What Makes a Better Binder for an Alphaproteobacterial L,D-TPase Catalytic Domain

Our target was the L,D-TPase catalytic domain-containing protein from Alphaproteobacteria, with this sequence: MDIMVHGHGRLIWDGQDYECRLGRSGLMLDKREGDGATPIGVWPVRAVLYRPDRVARPETALPVRPIDADDGWCDDPAHGDYNRPVRLPHPASCEKMWRDDHLYDVVVVLGHNDAPPVAGLGSAIFLHVADPDGKPTQGCIALALPDLLTMLKTCRPGDRLVVVALPEQG

We started from a small helical binder of 77 residues: QPPSYENMSEEELYEEMREQFIQLARFYAKKLREAKKSKDGDGDGYGERRARYYARQLKQVMEALEEIDRALERKQQ

Here is the predicted structure of the unmutated complex.
Amino acid sequence: MDIMVHGHGRLIWDGQDYECRLGRSGLMLDKREGDGATPIGVWPVRAVLYRPDRVARPETALPVRPIDADDGWCDDPAHGDYNRPVRLPHPASCEKMWRDDHLYDVVVVLGHNDAPPVAGLGSAIFLHVADPDGKPTQGCIALALPDLLTMLKTCRPGDRLVVVALPEQG
Amino acid sequence: QPPSYENMSEEELYEEMREQFIQLARFYAKKLREAKKSKDGDGDGYGERRARYYARQLKQVMEALEEIDRALERKQQ
């Protein structure tokens, strides 16, 4: 089944309509590293990562792994580990997955540019927890934590996150 | 007037998805052709890697279109 994400910040799943935050640059068909946009397309749902010190293990049929303090995600397009999980410290530019804020208390890994990653076409595009002040993401999709946990209860391996634009009026 | 997705029937939503996937397939086909014709000025086979990426994306979208067409066909029965 498909999780439908629309450009005005709505996520539709299992008969429910959730408010979501999107990239600061909106939706992009030709997604590039650093453009701040959420990529239009069909992205498999891979796995759930979570902060075991902050939240209980999420209830879901998806694979679940705890985040460790030295978990990183490489976002350097010039490195062979681009758009892959890594252990910190790492010689290339990486995100620290063990954040000081709450954005990565729960993270859903998406199949965006991961099979294999192609340099510059984007990295670290997740479904994660929304900023409490309602700030846009850098390209991820974000939900309030209770909504994210509820949505995950019915997700299964093989489900896809689909980002689409609504038709524009002429 | 922009359509409200909250008021779309399941059938209308599938038809909208179909249109979006056709546009996405056209985009990936264009990028695939460009990648195949590109001189690899960026170094060690970047054009070829992009071509493989867009070919995989195109295949995935075409498979999704087949699933949508089957779903629409079943709703008409």
């Amino acid at each position: 089944m498909d999780i439908m994400v629309h450009g005005h910040g709505r996520l539709i799943w299992d008969g429910q309509d959730y408010e979501c935050r999107l990239g600061r640059s909106g939706l992009m068909l030709d997604k590039r590293e650093g453009d701040g946009a959420t990529p239009i397309g069909v992205w498999p749902v891979r796995a759930v990562l979570y902060r075991p010190d902050r939240v209980a293990r999420p209830e879901t049929a998806l694979p679940v792994r705890p985040i460790d303090a030295d978990d990183g995600w490489c976002d350097d397009p010039a490195h062979g580990d681009y758009n892959r999980p890594v252990r910190l410290p790492h010689p290339a530019s990486c995100e620290k997955m063990w954040r000081d804020d709450h954005l990565y208390d729960v993270v859903v890994v998406l199949g965006h540019n991961d099979a294999p990653p192609v340099a510059g076409l984007g990295s670290a595009i997740f479904l994660h927890v929304a900023d409490p002040d309602g700030k846009p993401t850098q390209g991820c999709i974000a939900l309030a934590l209770p909504d994210l946990l509820t949505m995950l209860k019915t997700c299964r391996p093989g489900d896809r996150l689909v980002v689409v634009a609504l038709p524009e009026q002429g | 007037q922009p359509p409200s997705y909250e008021n779309m029937s399941e059938e209308e939503l599938y038809e909208e998805m179909r249109e979006q996937f056709i546009q996405l397939a056209r985009f990936y086909a264009k990028k695939l052709r460009e990648a195949k014709k590109s001189k690899d000025g960026d170094g060690d086979g970047y054009g070829e890697r992009r071509a493989r990426y867009y070919a995989r994306q195109l295949k995935q979208v075409m498979e999704a279109l087949e699933e949508i067409d089957r779903a629409l066909e079943r709703k008409q029965q």

Everything I say about structure or binding comes from computer prediction, and none of it has been measured at the bench.

The first design made two mutations in the starting binder, Phe27→Lys in helix 1 and Ala64→Asn in helix 2. The result was a large predicted loss, so the starting binder remained the best design so far. Phe27 had been packed against the target's Leu29 and Asp30, while Ala64 only grazed the target's Arg160. With both changes in place, the model could no longer settle on a trustworthy placement for the binder. Putting a charged lysine where an aromatic ring had sat against Leu29 may have contributed, but the two mutations were never separated.

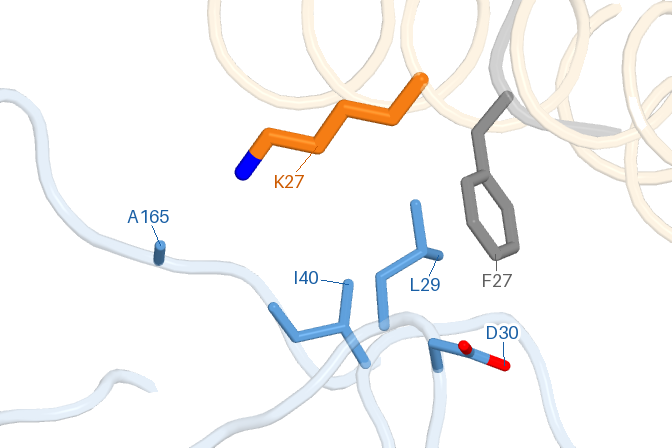
Close-up of Phe27→Lys in the binder, with the old side chain in gray, the new one in orange, and the target's Leu29, Asp30, Ile40 and Ala165 in blue. In every panel, a dashed line is a polar contact in that particular model; the text follows the consensus of the predictions, so the two can differ.

Next came a triple mutation of the starting binder: Tyr28→Phe in helix 1, with Tyr53→Leu and Ala64→Val in helix 2. The prediction was essentially unchanged, and the starting binder stayed in place. Leu53 kept the old tyrosine's contacts with the target's Asn113 and Val118 but lost Leu121. Phe28 still brushed Ile40 but no longer reached Trp43. Against that, Val64 now packed on the target's Val42, and the side chain of the binder's Gln60 hydrogen-bonded to Arg160. These small gains and losses may simply have cancelled out.

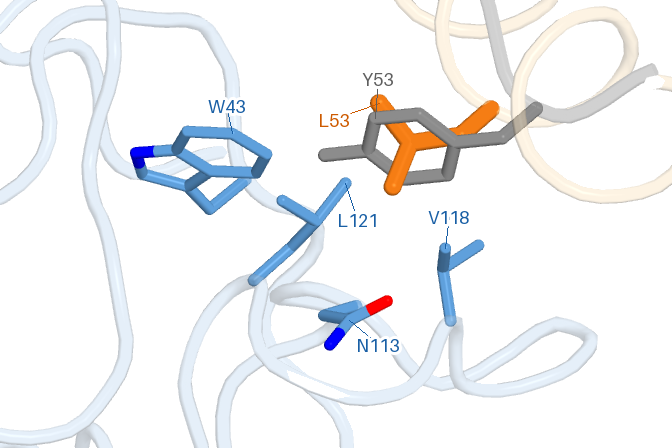
Close-up of Tyr53→Leu in the binder, with the target's Trp43, Asn113, Val118 and Leu121.

The following design carried one mutation, Glu6→Arg, in the loop ahead of helix 1. It brought a predicted gain and became the best design so far. Glu6 had sat near the target's Asp17, negative beside negative. Arg6 formed a salt bridge with that same aspartate, although it also lay close to the target's Arg10, which shares its charge. Swapping a repulsion for an attraction is the likely reason for the improvement.

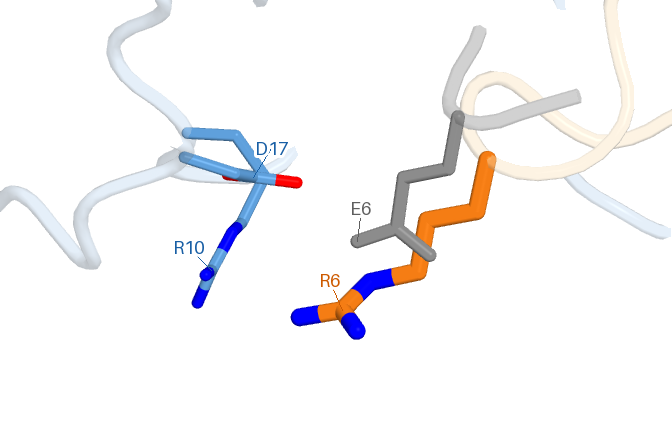
Close-up of Glu6→Arg in the binder, with the target's Arg10 and Asp17.

With Arg6 carried forward, a single mutation was made in helix 2, Arg50→Tyr. It caused a large predicted loss, and the best design so far was kept. That may seem surprising, because Arg50 made only slight contact with the target's Val118. Even so, the model lost any reliable placement of the binder once tyrosine was there. A bulky ring may fit poorly at this spot, where a long, flexible, charged chain had been tolerated.

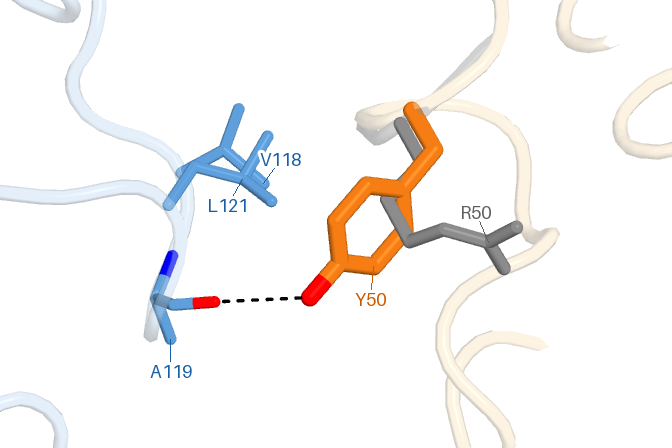
Close-up of Arg50→Tyr in the binder, with the target's Val118, Ala119 and Leu121.

Three mutations then went in together: Lys31→Leu in helix 1, and Tyr53→Ala and Arg56→Ser in helix 2. This was another large predicted loss, and the design was dropped. Lys31 had held a salt bridge with the target's Asp30, and Leu31 made no lasting contact. Ala53 only skimmed the surface that Tyr53 had packed against. Ser56 lost a side-chain hydrogen bond to the backbone of the target's Ala115. The binder's Tyr46 also lost its packing on Val118 and its hydrogen bond to the backbone of Ala119. So much contact vanished at once that no one mutation can be blamed.

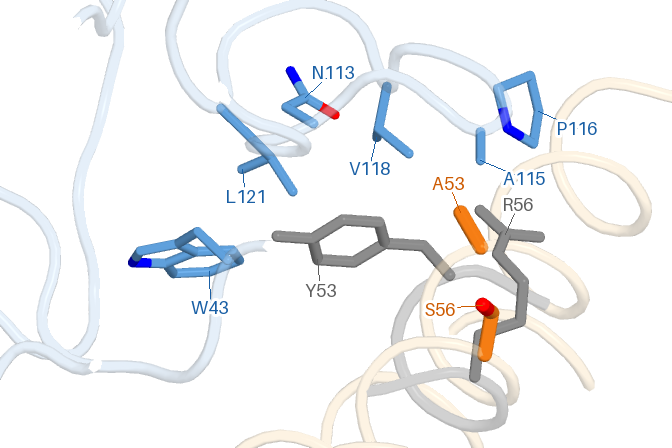
Close-up of Tyr53→Ala and Arg56→Ser in the binder, with the target's Trp43, Asn113, Ala115, Pro116, Val118 and Leu121.

Tyr28→Phe was then tried by itself on the best design so far. Alone, it gave a predicted loss and was not kept. The two side chains differ only by a hydroxyl group, and neither did more than graze the target: Tyr28 touched Ile40 and Trp43, Phe28 only Ile40. The binder's whole placement shifted, however. Losing the polar hydroxyl may matter here, though the same mutation had passed without penalty in the earlier trio.

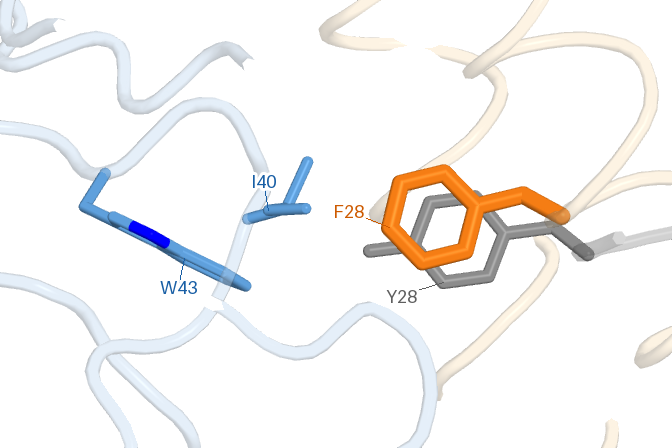
Close-up of Tyr28→Phe in the binder, with the target's Ile40 and Trp43.

Another single mutation, Lys31→Arg, swapped one positive side chain for another in helix 1. The outcome was a predicted loss, and lysine stayed. The modelled contacts do not tell us why. Arg31 kept the salt bridge with the target's Asp30, and it sat near the like-charged Arg32 just as lysine had.

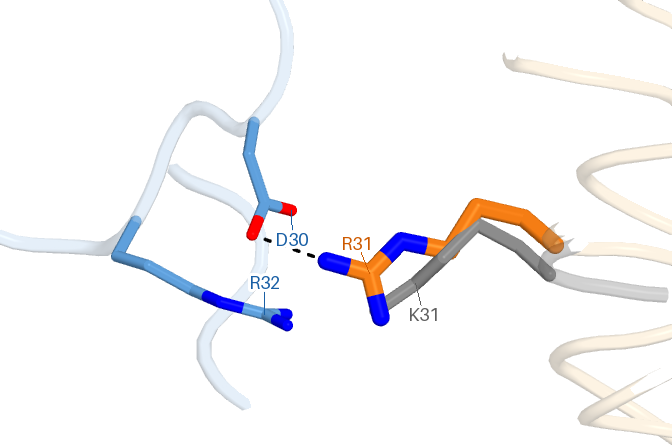
Close-up of Lys31→Arg in the binder, with the target's Asp30 and Arg32.

A new trio combined Arg6→Gln in the loop with Tyr53→Leu and Ala64→Gly in helix 2. Together they produced a predicted loss, and none was carried forward. Gln6 barely reached the target's Asp17, so the salt bridge was gone, and Leu53 again gave up Leu121. There were new hydrogen bonds too, including one from the side chain of the binder's Tyr28 to the backbone of the target's Ile40. They did not make up the difference. Replacing a charged partner of Asp17 with a neutral one may be part of the cost.

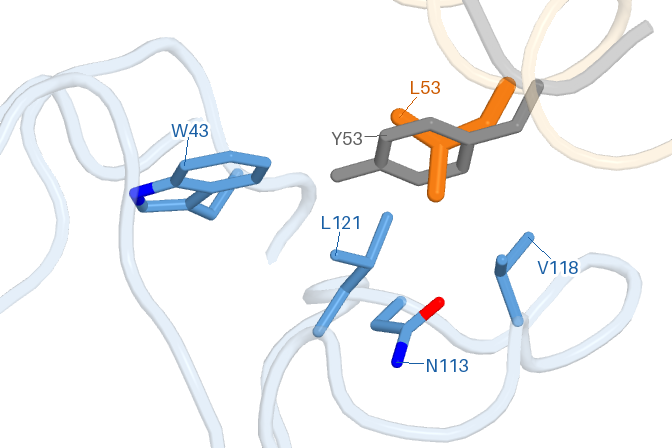
Close-up of Tyr53→Leu in the binder, with the target's Trp43, Asn113, Val118 and Leu121.

Near the start of the chain, Pro2→Tyr was tested alone. The prediction came out level, and the best design so far stood. Proline had made no steady contact with the target, and neither did the tyrosine. A larger aromatic side chain offers little if it has nothing to rest against.

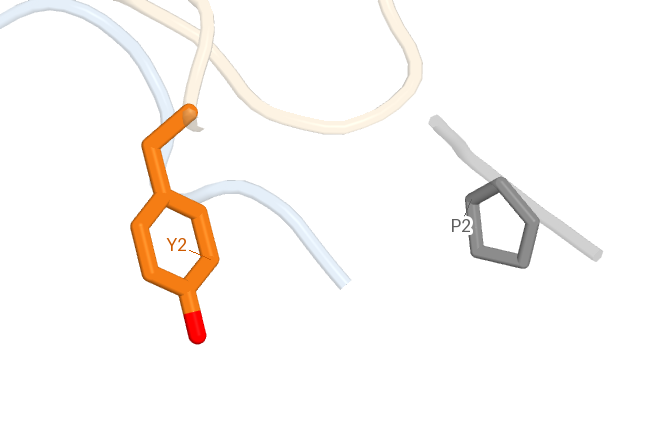
Close-up of Pro2→Tyr in the binder, with the old binder laid onto the new pose and no target residue close enough to be drawn.

The next design joined Ser4→Leu and Arg6→Gln in the loop with Phe27→Trp in helix 1. It showed a predicted loss and was set aside. Leu4 packed on the target's Gln169 just as serine had, and Trp27 kept the phenylalanine's contacts with Leu29 and Asp30. Gln6, by contrast, lost the salt bridge with Asp17 altogether, and the binder's Glu16 came away from Leu166. The missing charge pair is a plausible contributor, but the trio was not taken apart.

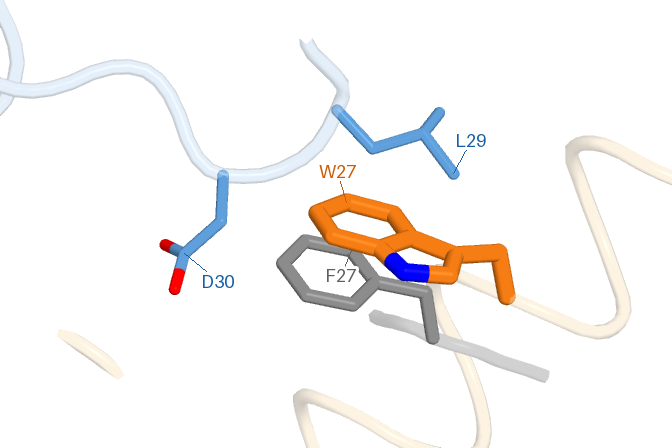
Close-up of Phe27→Trp in the binder, with the target's Leu29 and Asp30.

Then came Leu13→Tyr in helix 1, with Arg56→Thr and Gln60→Ala in helix 2. The trio gave a predicted gain, and all three mutations were carried forward. Leu13 had only brushed the target's Leu166, whereas Tyr13 packed on His6 and hydrogen-bonded to it. Ala60 packed on Val42, which Gln60 had barely touched. Thr56 gave up arginine's hydrogen bond to the backbone of Ala115, evidently a bearable loss in this company. Tyrosine, both aromatic and polar, seems a natural partner for a histidine, though its share of the gain was not isolated.

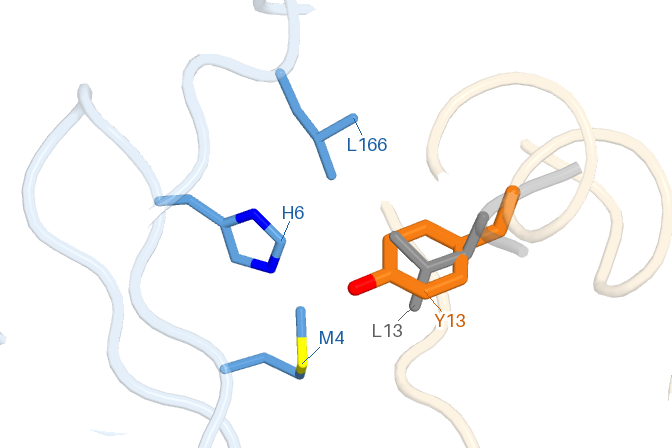
Close-up of Leu13→Tyr in the binder, with the target's Met4, His6 and Leu166.

On that new background, Tyr5→Pro in the loop was combined with Glu16→Gly and Met17→Leu in helix 1. There was no real predicted change, so the design was not adopted. Pro5 lost the packing and hydrogen bond that Tyr5 had made with the target's His8, and Gly16 retained only a trace of glutamate's contact. Leu17 matched methionine contact for contact, on Met4, Val164 and Leu166. That is reasonable for two greasy side chains of similar size.

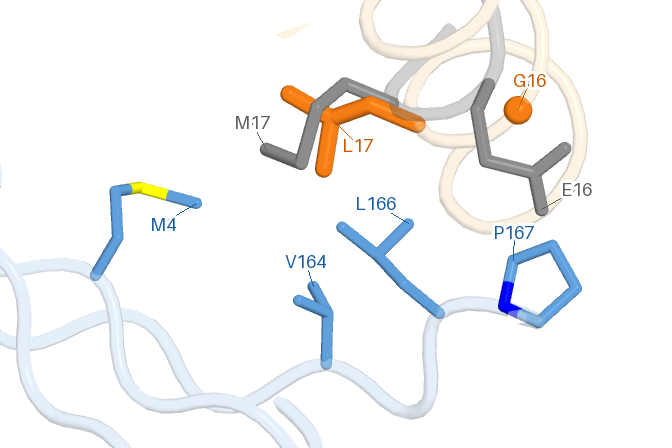
Close-up of Met17→Leu and Glu16→Gly in the binder, with the target's Met4, Val164, Leu166 and Pro167.

Tyr5→Pro returned in the next design, this time beside Pro2→Tyr and Leu24→Ile. This combination brought a predicted gain and became the best design so far. Pro5 now packed on the target's Ile12, and Tyr2 lightly touched Asp2. Ile24 kept leucine's contacts with Leu29 and Ile40. The side chain of the binder's Gln20 lost its hydrogen bond to the backbone of Ala165. Nonpolar packing between Pro5 and Ile12 may have helped, but the three mutations were judged only as a set.

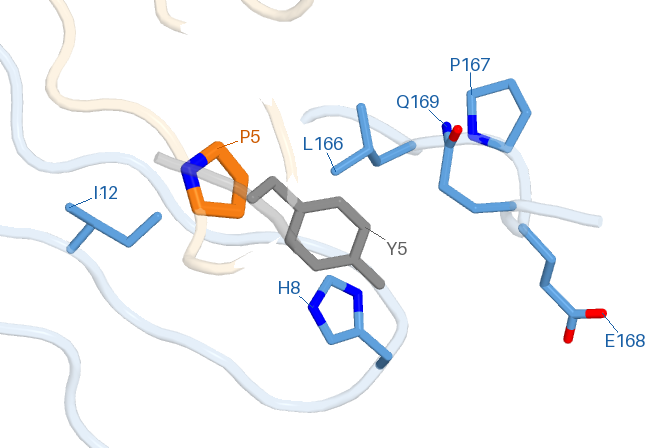
Close-up of Tyr5→Pro in the binder, with the target's His8, Ile12, Leu166, Pro167, Glu168 and Gln169.

Arg6→Gln appeared again, now with Tyr28→Phe and Arg50→Lys. The prediction held level, and the best design so far was retained. In this background Arg6 no longer had a steady contact to lose, while Gln6 packed on the target's Asp17 and hydrogen-bonded to it. Phe28 gave up tyrosine's hydrogen bond to the backbone of Ile40. Lys50 grazed Val118 much as arginine had. The polar contact gained at position 6 may have offset the one lost at position 28.

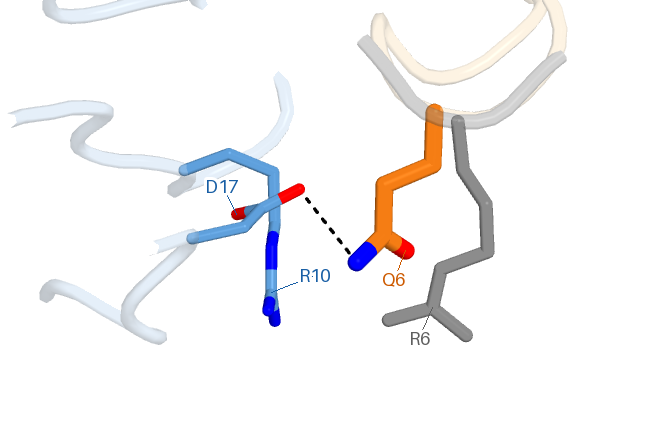
Close-up of Arg6→Gln in the binder, with the target's Arg10 and Asp17.

Helix 1 then received Tyr13→Phe and Met17→Ile, while helix 2 received Glu63→Asp. The trio led to a predicted loss and went no further. Phe13 still packed on the target's Leu166 but lost both the packing and the hydrogen bond with His6. Ile17 gave up His6 and Val164, though it picked up Met4. Asp63 lost even glutamate's faint touch on Arg160. Without its hydroxyl, phenylalanine cannot replace tyrosine's side-chain hydrogen bond, which may explain some of the drop.

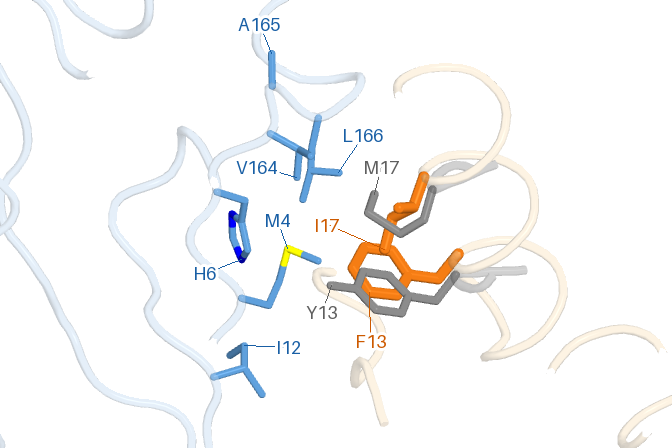
Close-up of Met17→Ile and Tyr13→Phe in the binder, with the target's Met4, His6, Ile12, Val164, Ala165 and Leu166.

Back in the loop, Pro3→Ala and Ser4→Asp were introduced as a pair. They gave a predicted gain, and both were carried forward. Pro3 had packed on the target's Ile12. Ala3 instead paired backbone to backbone with Leu166 and packed on Leu166 and Glu168. Asp4 packed on His8, where Ser4 had made no steady contact. The binder's Gln1 also formed a backbone hydrogen bond with Glu168, and Tyr2 now packed on Gly7 and His8. Removing proline's rigid ring may have let the loop lie along the target more easily.

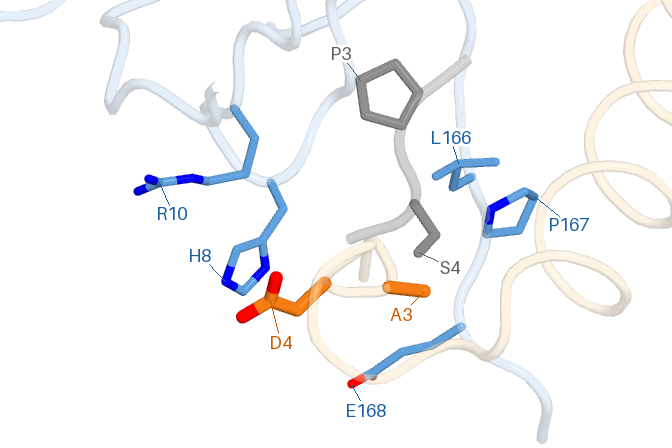
Close-up of Pro3→Ala and Ser4→Asp in the binder, with the old binder laid onto the new pose and the target's His8, Arg10, Leu166, Pro167 and Glu168.

Three larger side chains came next: Ala3→Ile in the loop, Gln20→Phe in helix 1 and Gln57→Trp in helix 2. The outcome was a large predicted loss, and the best design so far was unchanged. Ala3 had been paired with Leu166, Gln20 had packed on Val164 and Pro167, and Gln57 had packed on Trp43. With all three replaced, no dependable placement emerged from the model. Added bulk at positions already in close contact may have crowded the interface, but which one mattered most is unknown.

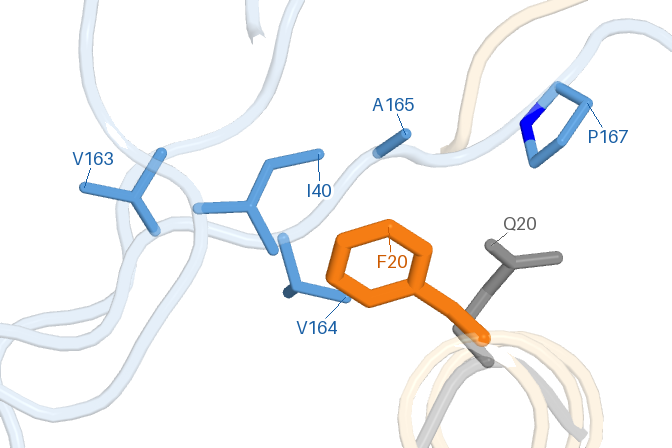
Close-up of Gln20→Phe in the binder, with the variant laid onto the earlier design's pose and the target's Ile40, Val163, Val164, Ala165 and Pro167.

Gln1→Asn was made alone, at the very start of the binder. It left the prediction about where it was, and glutamine stayed. Asn1 kept the backbone-to-backbone hydrogen bond with the target's Glu168 and added some packing on the same residue. Because that bond belongs to the backbone, it is not surprising that changing the side chain mattered little.

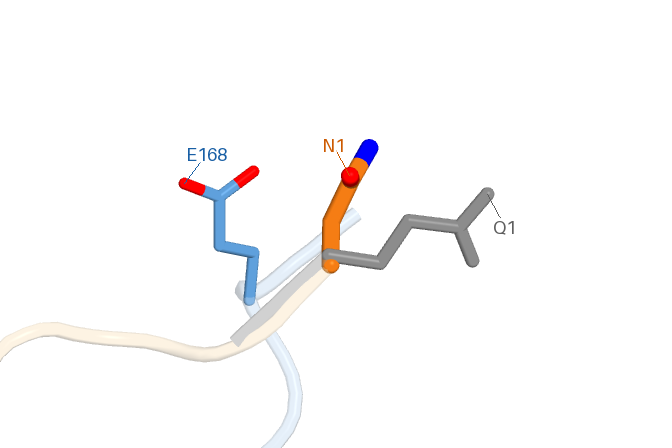
Close-up of Gln1→Asn in the binder, with the target's Glu168.

That leaves the design carrying Ala3 and Asp4 as the best overall, with a large predicted gain over the starting binder. Its full sequence is: QYADPRNMSEEEYYEEMREQFIQIARFYAKKLREAKKSKDGDGDGYGERRARYYATQLKAVMEALEEIDRALERKQQ

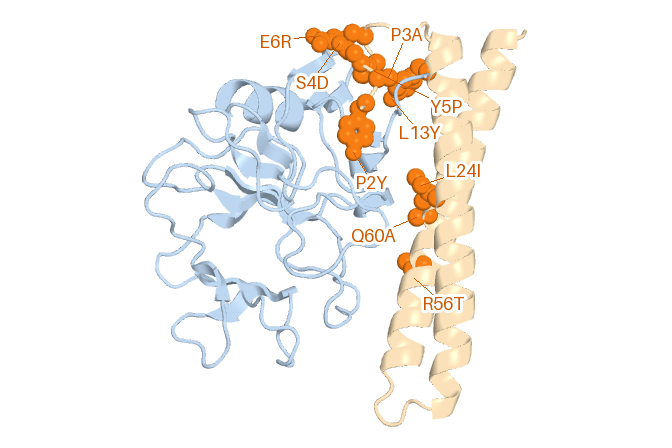
The whole final complex, with the target in pale blue, the binder in pale orange, and the side chains that differ from the start shown as orange spheres.

So what does this target want from a binder? The predictions favor a leading loop that lies close along the target, with small Ala3 pairing through its backbone with Leu166, Asp4 and Tyr2 against His8, and Pro5 on nonpolar Ile12. Those residues arrived in groups, so their separate worth is uncertain. At position 6, avoid a negative charge beside Asp17. Arginine helped on its own, and glutamine became acceptable only in a later background.

Along helix 1, the predictions favor Tyr13 for His6, and a flexible greasy residue at 17, where methionine or leucine served but isoleucine appeared in a losing set. Keep an aromatic at 27 against Leu29, and lysine at 31 for Asp30, since even arginine cost something there. Tyr28 is the safer choice, although phenylalanine was harmful only when tested alone.

On helix 2, Tyr46 and Tyr53 cover the patch around Val118, and Glu67 forms a salt bridge with Arg160; of these, only position 53 was varied, and no replacement there brought a gain. Small Ala60 suits Val42. Above all, be wary of bulk. Tyrosine at 50 was clearly harmful in the model, and the set that enlarged positions 3, 20 and 57 failed as a whole. Here the predictions reward matched charges and snug contacts over sheer size.